Mutating a nanobody against an ATP-binding protein

The target is an ATP-binding protein, or possibly one domain of it: MSEKLVIRKEATLEELDSILDAVEDFGEREDWPPAVLFKAKLAIEEMGINVAKHGRVDKAPHIEITVTSDPDALTIGIEDDGRPFDPLHDAPPPDLTSPIEDRPIGGLGIHFVREMMDEMTYRHEDGKNCLALTLNRVE

The starting binder is a nanobody (VHH) of 117 residues: EVQLVESGGGLVQTGGSLRLSCTASGSISRFYNMGWYRQVPGTQYELVAGITRDGLTLYEDSVKGRFTISRDNAKNTLYLQMNSLKPEDTGMYYCAGLQRSVLADSWGQGTQVTVSS

Co-folded model of the target and the binder:
């Protein structure tokens, strides 16, 4: 049977800490391997920070995290009502060849997530950014 | 704001060992996640090892059992101990971290590791 965690918060750093604590508790209850927990927390943190960065200047957007834990896979849904932002196409690629002071800030976190997830998809629907991440559990 | 500087690379024979260091200009306890990436010029980077603020670790399959990631918050340093090195480990090694207080990622300049057969 799958288990599900749903969290709705403003996308602020304080609320993100609360989200990450809840995900850790959920992963412990679901007996996730340490590698699965690491990847899940990384993905949620990186994407949550990007939501905060791409939100409206006058207030934080709202974010909804849905974590579905199945025996063979973990699915993470991340929805926000901020400005449209497709992390698969809008994030700058990393530039590791330039001097440190010339390197663009950002992009590395999304690269981490793309390296670690088995599947990552984006759509924009009903005024929301909808990101879906899949992490296969140990084979 | 927080800068990362890698060191410890060099030329080593197959089967040898190296210890990479990544020293931060500020406290590394501010990073949620840190990791080591590697790249052969003209190829894509791959994540070698990662470590969370809470000490959870992750390793690429090809390096499990041979590499160990660790962090020493007192020395503001992230380490990668590399044992039983193989020619396919040759590449430029970068440390990376997420700086929450500045909402930005950090990368080092890289340190070259060359493993001769």
């Amino acid at each position: 049977m799958s288990e599900k965690l749903v969290i709705r918060k403003e996308a602020t750093l304080e609320e993100l800490d609360s989200i990450l604590d809840a995900v850790e508790d959920f992963g412990e209850r679901e007996d996730w391997p340490p590698a699965v927990l690491f990847k899940a927390k990384l993905a949620i943190e990186e994407m949550g920070i990007n939501v905060a960065k791409h939100g409206r200047v006058d207030k934080a957007p709202h974010i909804e995290i849905t974590v579905t834990s199945d025996p063979d896979a973990l699915t993470i849904g991340i929805e926000d009502d901020g400005r449209p932002f497709d992390p698969l196409h809008d994030a700058p690629p990393p530039d590791l060849t330039s001097p440190i002071e010339d390197r663009p800030i950002g992009g590395l976190g999304i690269h981490f997530v793309r390296e670690m997830m088995d599947e990552m998809t984006y759509r924009h629907e009903d005024g929301k950014n909808c990101l879906a991440l899949t992490l296969n559990r140990v084979e | 704001e927080v800068q990362l500087v890698e060191s410890g690379g060099g030329l080593v024979q197959t089967g040898g060992s190296l210890r990479l260091s990544c020293t931060a200009s500020g406290s590394i306890s501010r990073f949620y996640n840190m990791g080591w990436y590697r790249q052969v010029p003209g190829t894509q980077y791959e994540l070698v090892a990662g470590i969370t603020r809470d000490g959870l670790t992750l390793y690429e399959d090809s390096v499990k059992g041979r590499f160990t990631i660790s962090r020493d918050n007192a020395k503001n340093t992230l380490y990668l101990q590399m044992n039983s090195l193989k020619p396919e480990d040759t590449g430029m090694y970068y440390c990376a971290g997420l700086q929450r207080s500045v909402l930005a990622d950090s990368w080092g300049q890289g340190t070259q590791v060359t493993v001769s057969s």

The site on the target is mostly helical. Its helices offer nonpolar side chains such as L13, F38, L42, I49, L108 and F112, interspersed with the acidic D17, E24, E45 and E46 and the basic K39, K41 and K53. Target loops add L96, R103 and the stretch from I105 to G107.

Residues are numbered sequentially along each chain, so binder positions do not follow an antibody numbering scheme. All structures and outcomes here are model predictions, and none is an experimental measurement. The starting nanobody cannot be placed on the target with confidence, and it serves as the best design so far until a mutant improves on it.

1. What G35S/G97N does, basically, is leave predicted binding about as it was. The mutations put small polar side chains in place of glycines in the binder's CDR1 and CDR3, which adds hydrogen-bonding groups and restricts the backbone. The binder has no reliable placement before or after, so neither position can be assigned a partner on the target. Both glycines stay.

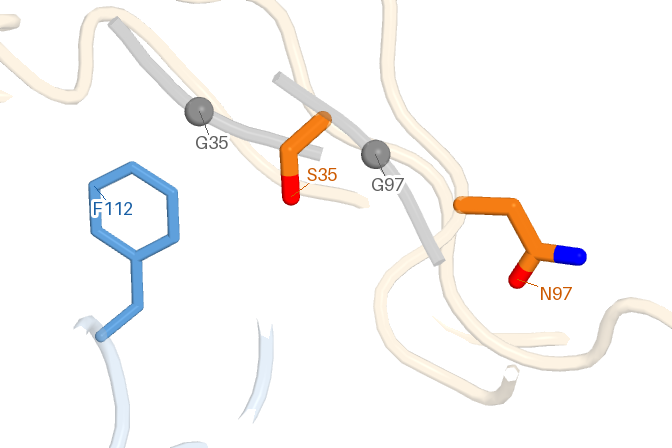
G35S/G97N is shown with target F112, with old side chains in gray, new ones in orange and target residues in blue. The close-ups each come from a single predicted structure, whose polar contacts are dashed; the discussion ignores those that don't recur across predictions.

2. Predicted engagement of the target by the L98I mutant persists essentially unchanged. This CDR3 mutation keeps the size and nonpolar character of the side chain but moves its branch closer to the backbone. The contacts of the starting leucine are uncertain, and the isoleucine only grazes target E46, I49, L108 and G109. Such light contact probably buries too little surface to matter, and the mutation is not kept.

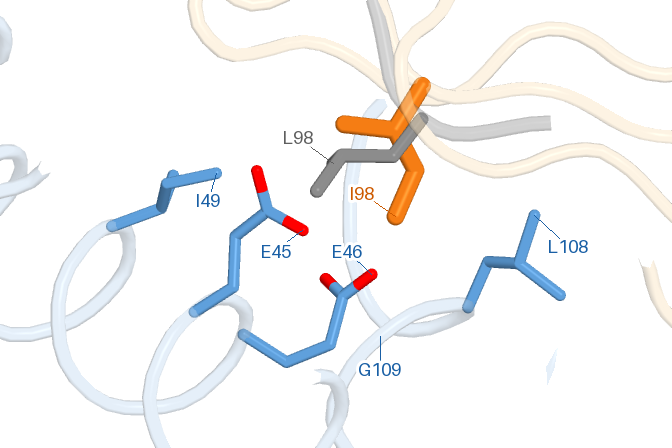
L98I is shown with target E45, E46, I49, L108 and G109.

3. For predicted binding to the target, L103V is neutral. Valine shortens this CDR3 side chain by a carbon while keeping it hydrophobic. Neither version settles into a dependable position on the target, so there are no contacts to compare. The starting sequence remains the best design so far.

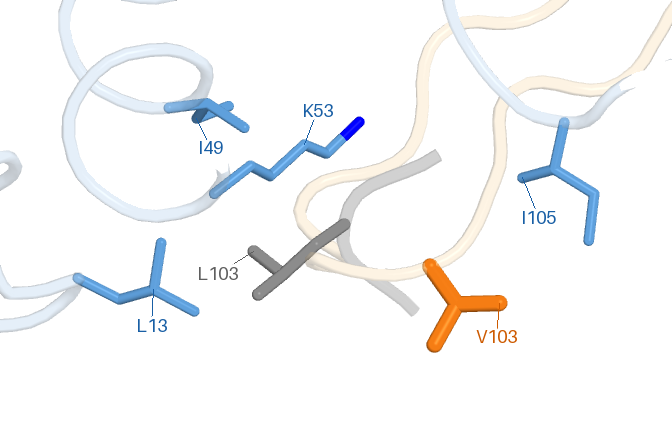
L103V is shown with target L13, I49, K53 and I105.

4. L58V likely makes the binder neither tighter nor looser than the best design so far, as modelled. This is the same trimming of leucine to valine, now in CDR2. The binding orientation stays unresolved, so the result says little about what this position could contribute in a well-defined interface. The binder keeps L58.

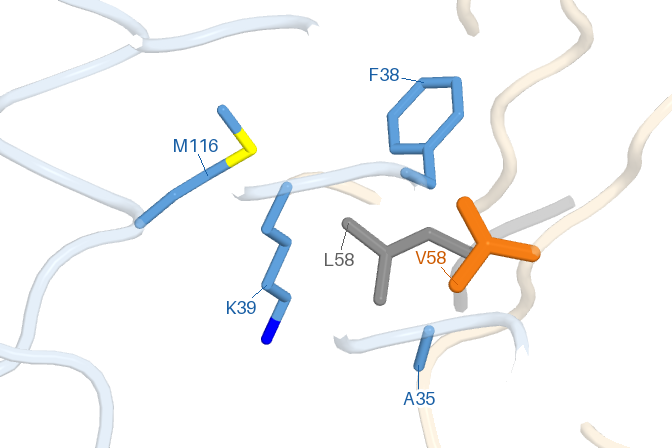
L58V appears with target A35, F38, K39 and M116.

5. What I51S/D54E does is leave computed binding roughly where it was. Within CDR2, a hydrophobic side chain becomes small and polar, and an acidic one gains a methylene of reach without changing its charge. Like its parent, the mutant finds no convincing placement, and neither mutation is carried forward.

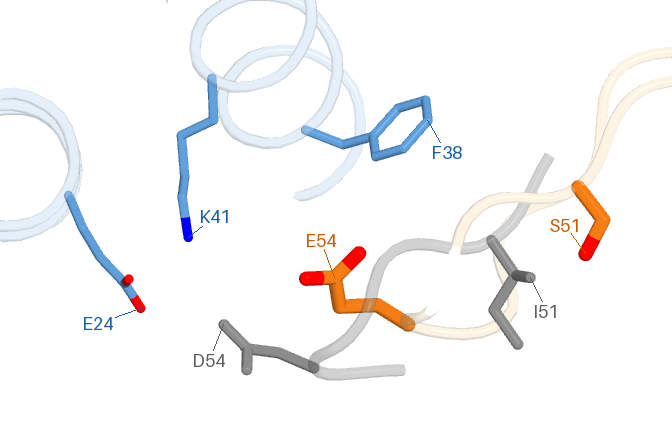
I51S/D54E appears with target E24, F38 and K41.

6. Modelled engagement of the target by the L58T/L98F mutant stays about the same. Neither starting leucine has trustworthy contacts for comparison. In the mutant, T58 in CDR2 has no consistent partner, while F98 in CDR3 just brushes target L108. An aromatic ring offers plenty of surface to bury, but little of it seems to be used here. Both leucines are retained.

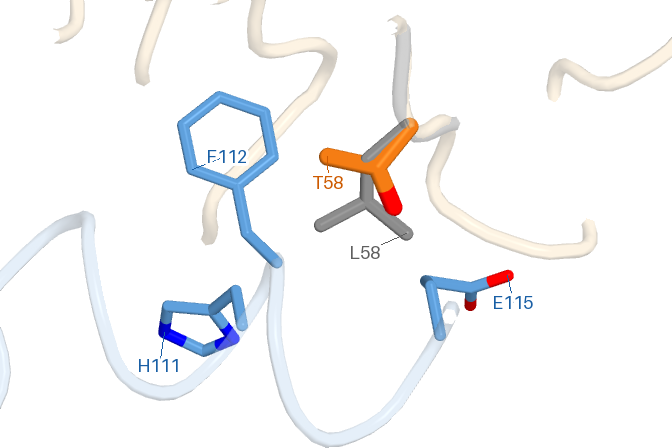
L58T is shown with target H111, F112 and E115, with the old binder laid onto the new pose.

7. For binding to the target, L103F is predicted to be neutral. Where the position of the original CDR3 leucine is uncertain, the phenylalanine makes glancing contact with target I105. Enlarging this hydrophobic side chain achieves no more than shrinking it does in mutant 3, and the best design so far is unchanged.

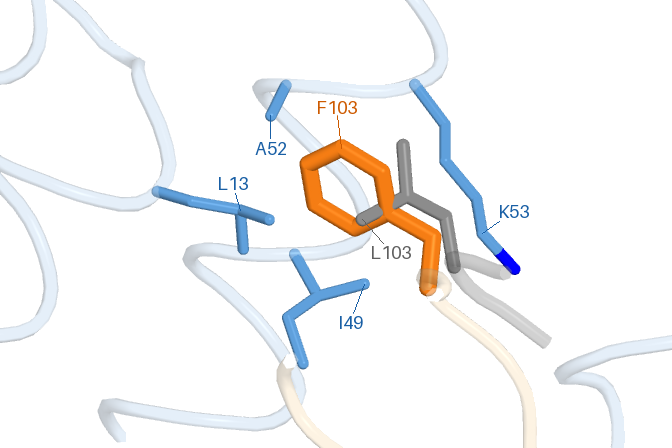
L103F is drawn with target L13, I49, A52 and K53.

8. L103M is expected to make the binder neither tighter nor looser than the best design so far. Unlike the poorly placed leucine, the flexible methionine lies against target I49 and K53. An isoleucine and the hydrocarbon stem of a lysine are reasonable neighbours for it, but a plausible local contact evidently need not improve the design as a whole. The mutation is dropped.

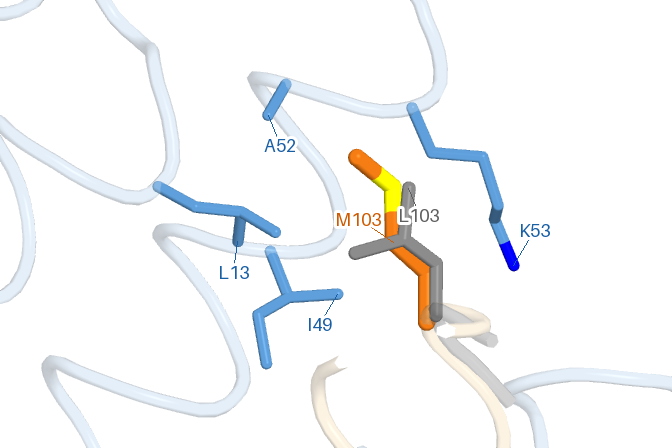
L103M is drawn with target L13, I49, A52 and K53.

9. What R100W does, in effect, is leave predicted binding as it was. The chemical change in CDR3 is large, from a flexible, positively charged side chain to a bulky, neutral ring system. With no dependable arrangement of the complex on either side of the comparison, the value of that charge cannot be judged here. The binder keeps R100.

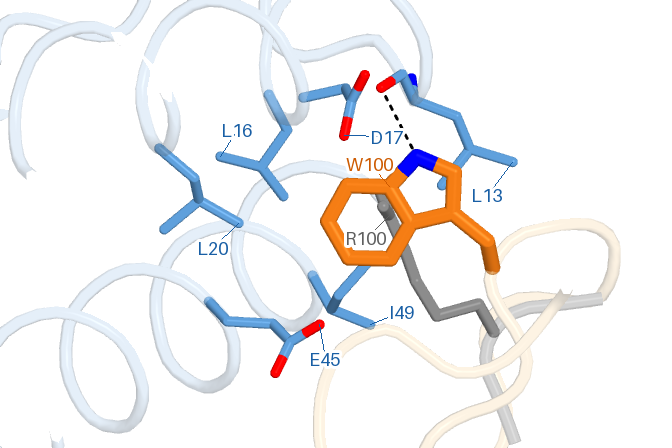
R100W is shown with target L13, L16, D17, L20, E45 and I49.

10. Computed engagement of the target by the D105S mutant holds about level. The mutation removes a negative charge from CDR3 and leaves a small hydroxyl group. The aspartate's partners are undefined in the starting design, and the serine only skims target E46 and I105. The starting sequence is still the best design so far.

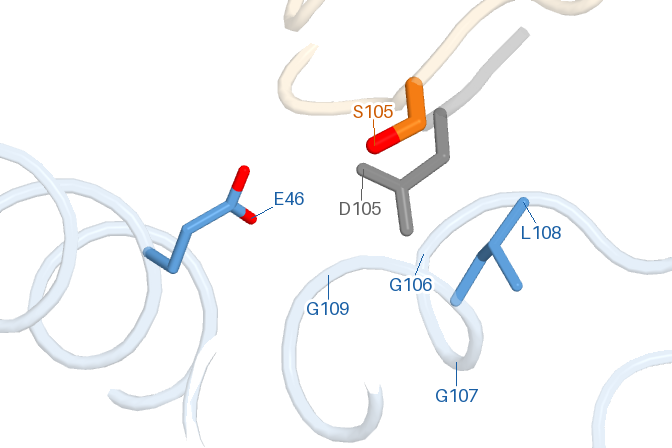
D105S is shown with target E46, G106, G107, L108 and G109.

11. For modelled binding to the target, L58W is neutral. The tryptophan in CDR2 rests against target F38 and M116, whereas the starting leucine cannot be located reliably. Aromatic and sulfur-containing side chains generally suit an indole ring, yet this pairing brings no clear gain, and it is not retained.

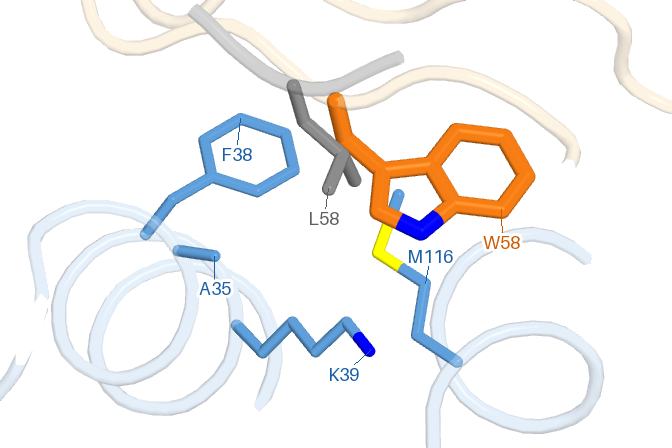
L58W appears with target A35, F38, K39 and M116.

12. L103Q is predicted to make a far tighter binder than the best design so far. Glutamine puts a polar amide at the CDR3 position where valine, phenylalanine and methionine make no difference. The parent has no settled placement, and in the mutant Q103 only brushes target I105, much as phenylalanine does, so its direct contacts do not explain the gain. One possibility is that a polar residue here favors a loop arrangement that presents other binder residues to the target. L103Q is carried forward as the best design so far.

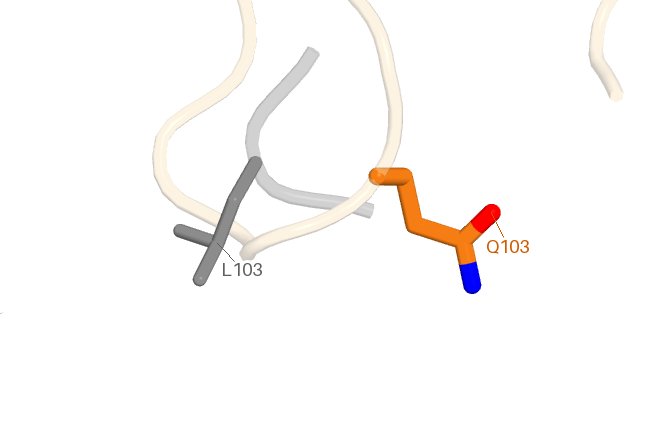
L103Q is shown with the old binder laid onto the new pose and no target residue close enough to draw.

13. What Y32R/A104E does, basically, is reduce predicted binding. In the parent, Y32 in CDR1 lies against target E45 and I49 and hydrogen-bonds to E46. The arginine stays against E45 and forms salt bridges with E45 and E46, but gives up I49. In CDR3, A104 contacts target I105, while the glutamate has no lasting partner. Elsewhere, binder R100 loses its contact with target L16, and the backbone of binder W107 loses a hydrogen bond to target R103. The new salt bridges apparently fail to make up for these losses, although the blame cannot be divided between the mutations. Both are discarded.

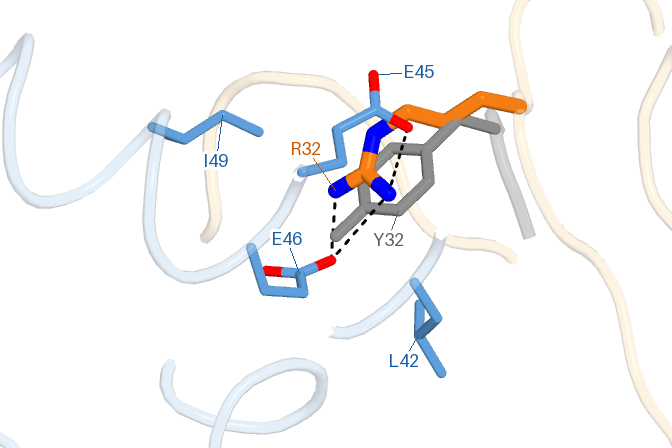
Y32R is shown with target L42, E45, E46 and I49.

14. Predicted engagement of the target by the T52L mutant intensifies. The threonine in CDR2 already sits against target F38, and the leucine keeps that contact while also reaching target K41. A longer, wholly nonpolar side chain plausibly covers the phenyl ring better and avoids holding a hydroxyl beside it. The best design so far now carries T52L/L103Q.

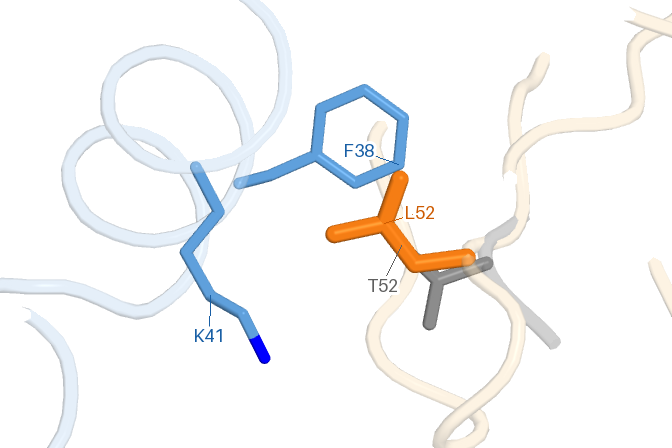
T52L is shown with target F38 and K41.

15. For predicted binding to the target, T57L is strongly detrimental. The threonine in CDR2 has only marginal contact with target F38, and the leucine has no steady contact at all. The larger losses are at other binder positions: L56 leaves target P34, L58 leaves target K39, and W107 no longer rests on target R103. This suggests that position 57 supports the shape of CDR2. Threonine branches at its beta carbon, which favors an extended backbone, and the longer leucine may hold its neighbours in place less well. The mutation is not kept.

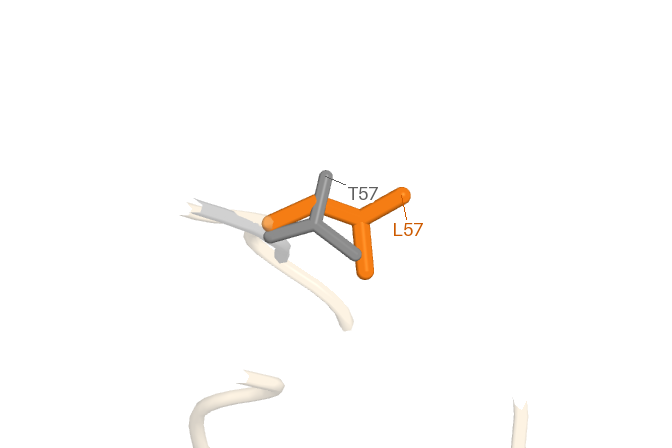
T57L is shown with the old binder superposed on the new pose and no target residue near enough to appear.

16. N33L/T57V is expected to make a tighter binder than the best design so far. In CDR1, N33 contacts target L42, while the leucine reaches F38 and F112 as well. V57 in CDR2 grazes target F38 just as the threonine does. Elsewhere, binder D105 gains a hydrogen bond to the backbone of target L108, and binder L52 loses its contact with target K41. Replacing an amide with hydrocarbon on a nonpolar patch is a plausible source of the gain, and valine preserves the beta branch that T57L removes. Neither mutation is tested alone, however, so the credit belongs to the pair. Both join the best design so far.

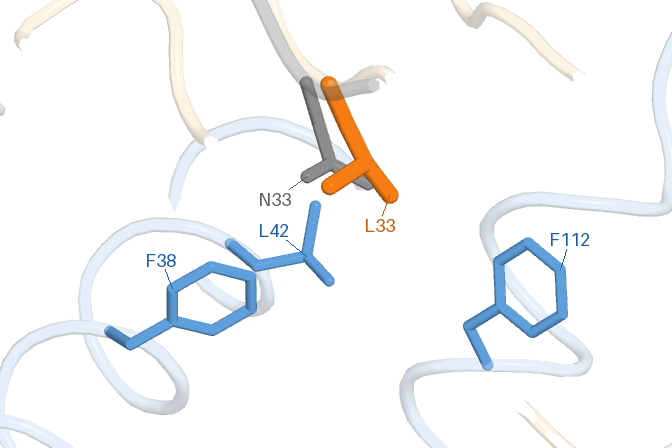
N33L is drawn with target F38, L42 and F112.

17. What L58I/L98D does is reduce computed binding. In CDR2, L58 spans target A35, F38, K39 and M116, and the isoleucine keeps all but A35. In CDR3, L98 rests on target L108, whereas the aspartate hydrogen-bonds to the backbone of target G109 and brings its negative charge close to target E46. The binder also shifts on the target. Its Y37, L47 and Y94 gain contacts with target L108, F112 and I100, respectively, while its Y32 leaves target I49, its L56 leaves target P34, and its R100 loses a hydrogen bond to the backbone of target L13. Charge repulsion and lost nonpolar contact are reasonable suspects, but the effects of the two mutations cannot be separated. Both leucines stay.

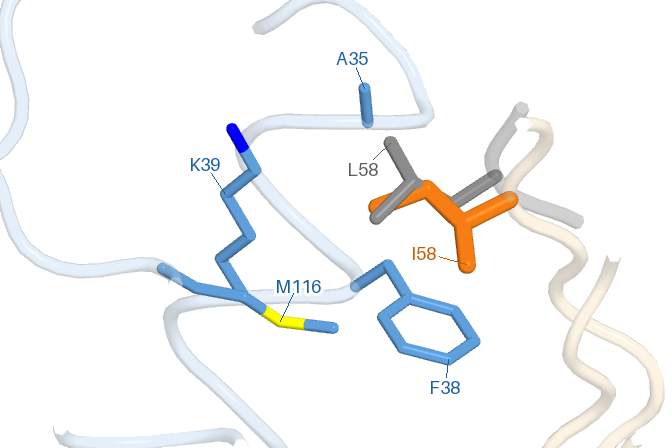
L58I is drawn with target A35, F38, K39 and M116.

18. Modelled engagement of the target by the L33M mutant persists about unchanged. Methionine in CDR1 covers the same target residues as leucine: F38, L42 and F112. Binder Y37, L47 and L52 pick up contacts with target L96, F112 and K41, respectively, without a clear overall benefit. The patch appears to accept either of these similarly sized nonpolar side chains, and L33 is retained.

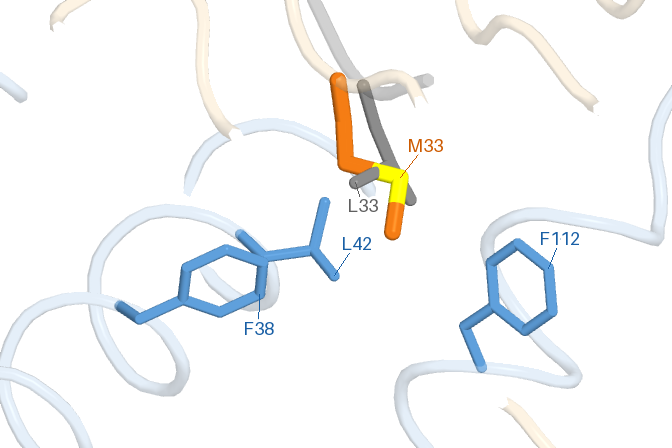
L33M is drawn with target F38, L42 and F112.

The best design overall carries N33L/T52L/T57V/L103Q, has a confidently modelled interface, and is predicted to bind far better than the starting nanobody. Its sequence is: EVQLVESGGGLVQTGGSLRLSCTASGSISRFYLMGWYRQVPGTQYELVAGILRDGLVLYEDSVKGRFTISRDNAKNTLYLQMNSLKPEDTGMYYCAGLQRSVQADSWGQGTQVTVSS

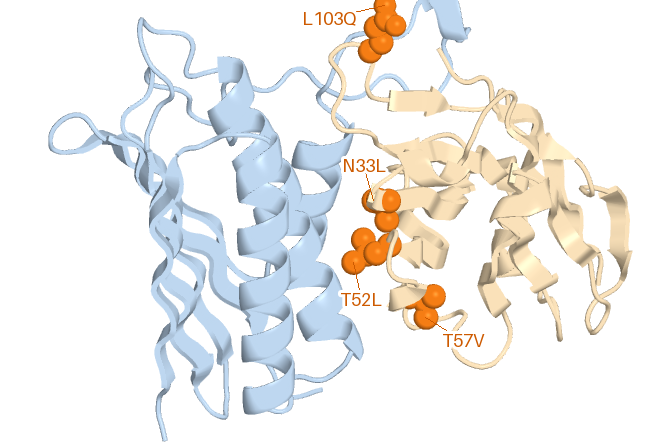
The whole final complex shows the target in pale blue and the binder in pale orange, with side chains that differ from the start as orange spheres.

The predictions favor a binder that covers the nonpolar surface around target F38 with medium-sized hydrophobic side chains. Binder L33, L52, L56 and L58 all meet that residue. L33 extends to target L42 and F112, L56 to target P34 and L37, and L58 to target A35, K39 and M116. The benefit of leucine at position 52 is shown by a single mutation, and methionine serves about as well as leucine at position 33. Further hydrophobic contact comes from binder L98 on target L108 and from the framework, with Y37 on target F112, Y45 on target L96, and W107 on target L96 and L108.

Around this core, the favored design matches the target's polar groups. Binder Y32 combines ring contacts on target L42, E45 and I49 with a hydrogen bond to E46. Binder R100 forms salt bridges with target D17 and E45 while lying along L13, L16 and I49. Binder D54 pairs with target K41, although it also sits near the like-charged E24, and binder D105 hydrogen-bonds to target R103 and the backbone of L108. These roles are read from the final model and are not established by individual mutations.

Binder positions with little direct contact matter too. The predictions strongly favor glutamine at 103 over the hydrophobic residues tried, and they accept the small, beta-branched threonine or valine at 57 while strongly disfavoring leucine. With less certainty, since the evidence comes from paired mutations, they also argue against putting charges in place of binder Y32, L98 or A104, even when the exchange offers a new salt bridge or hydrogen bond.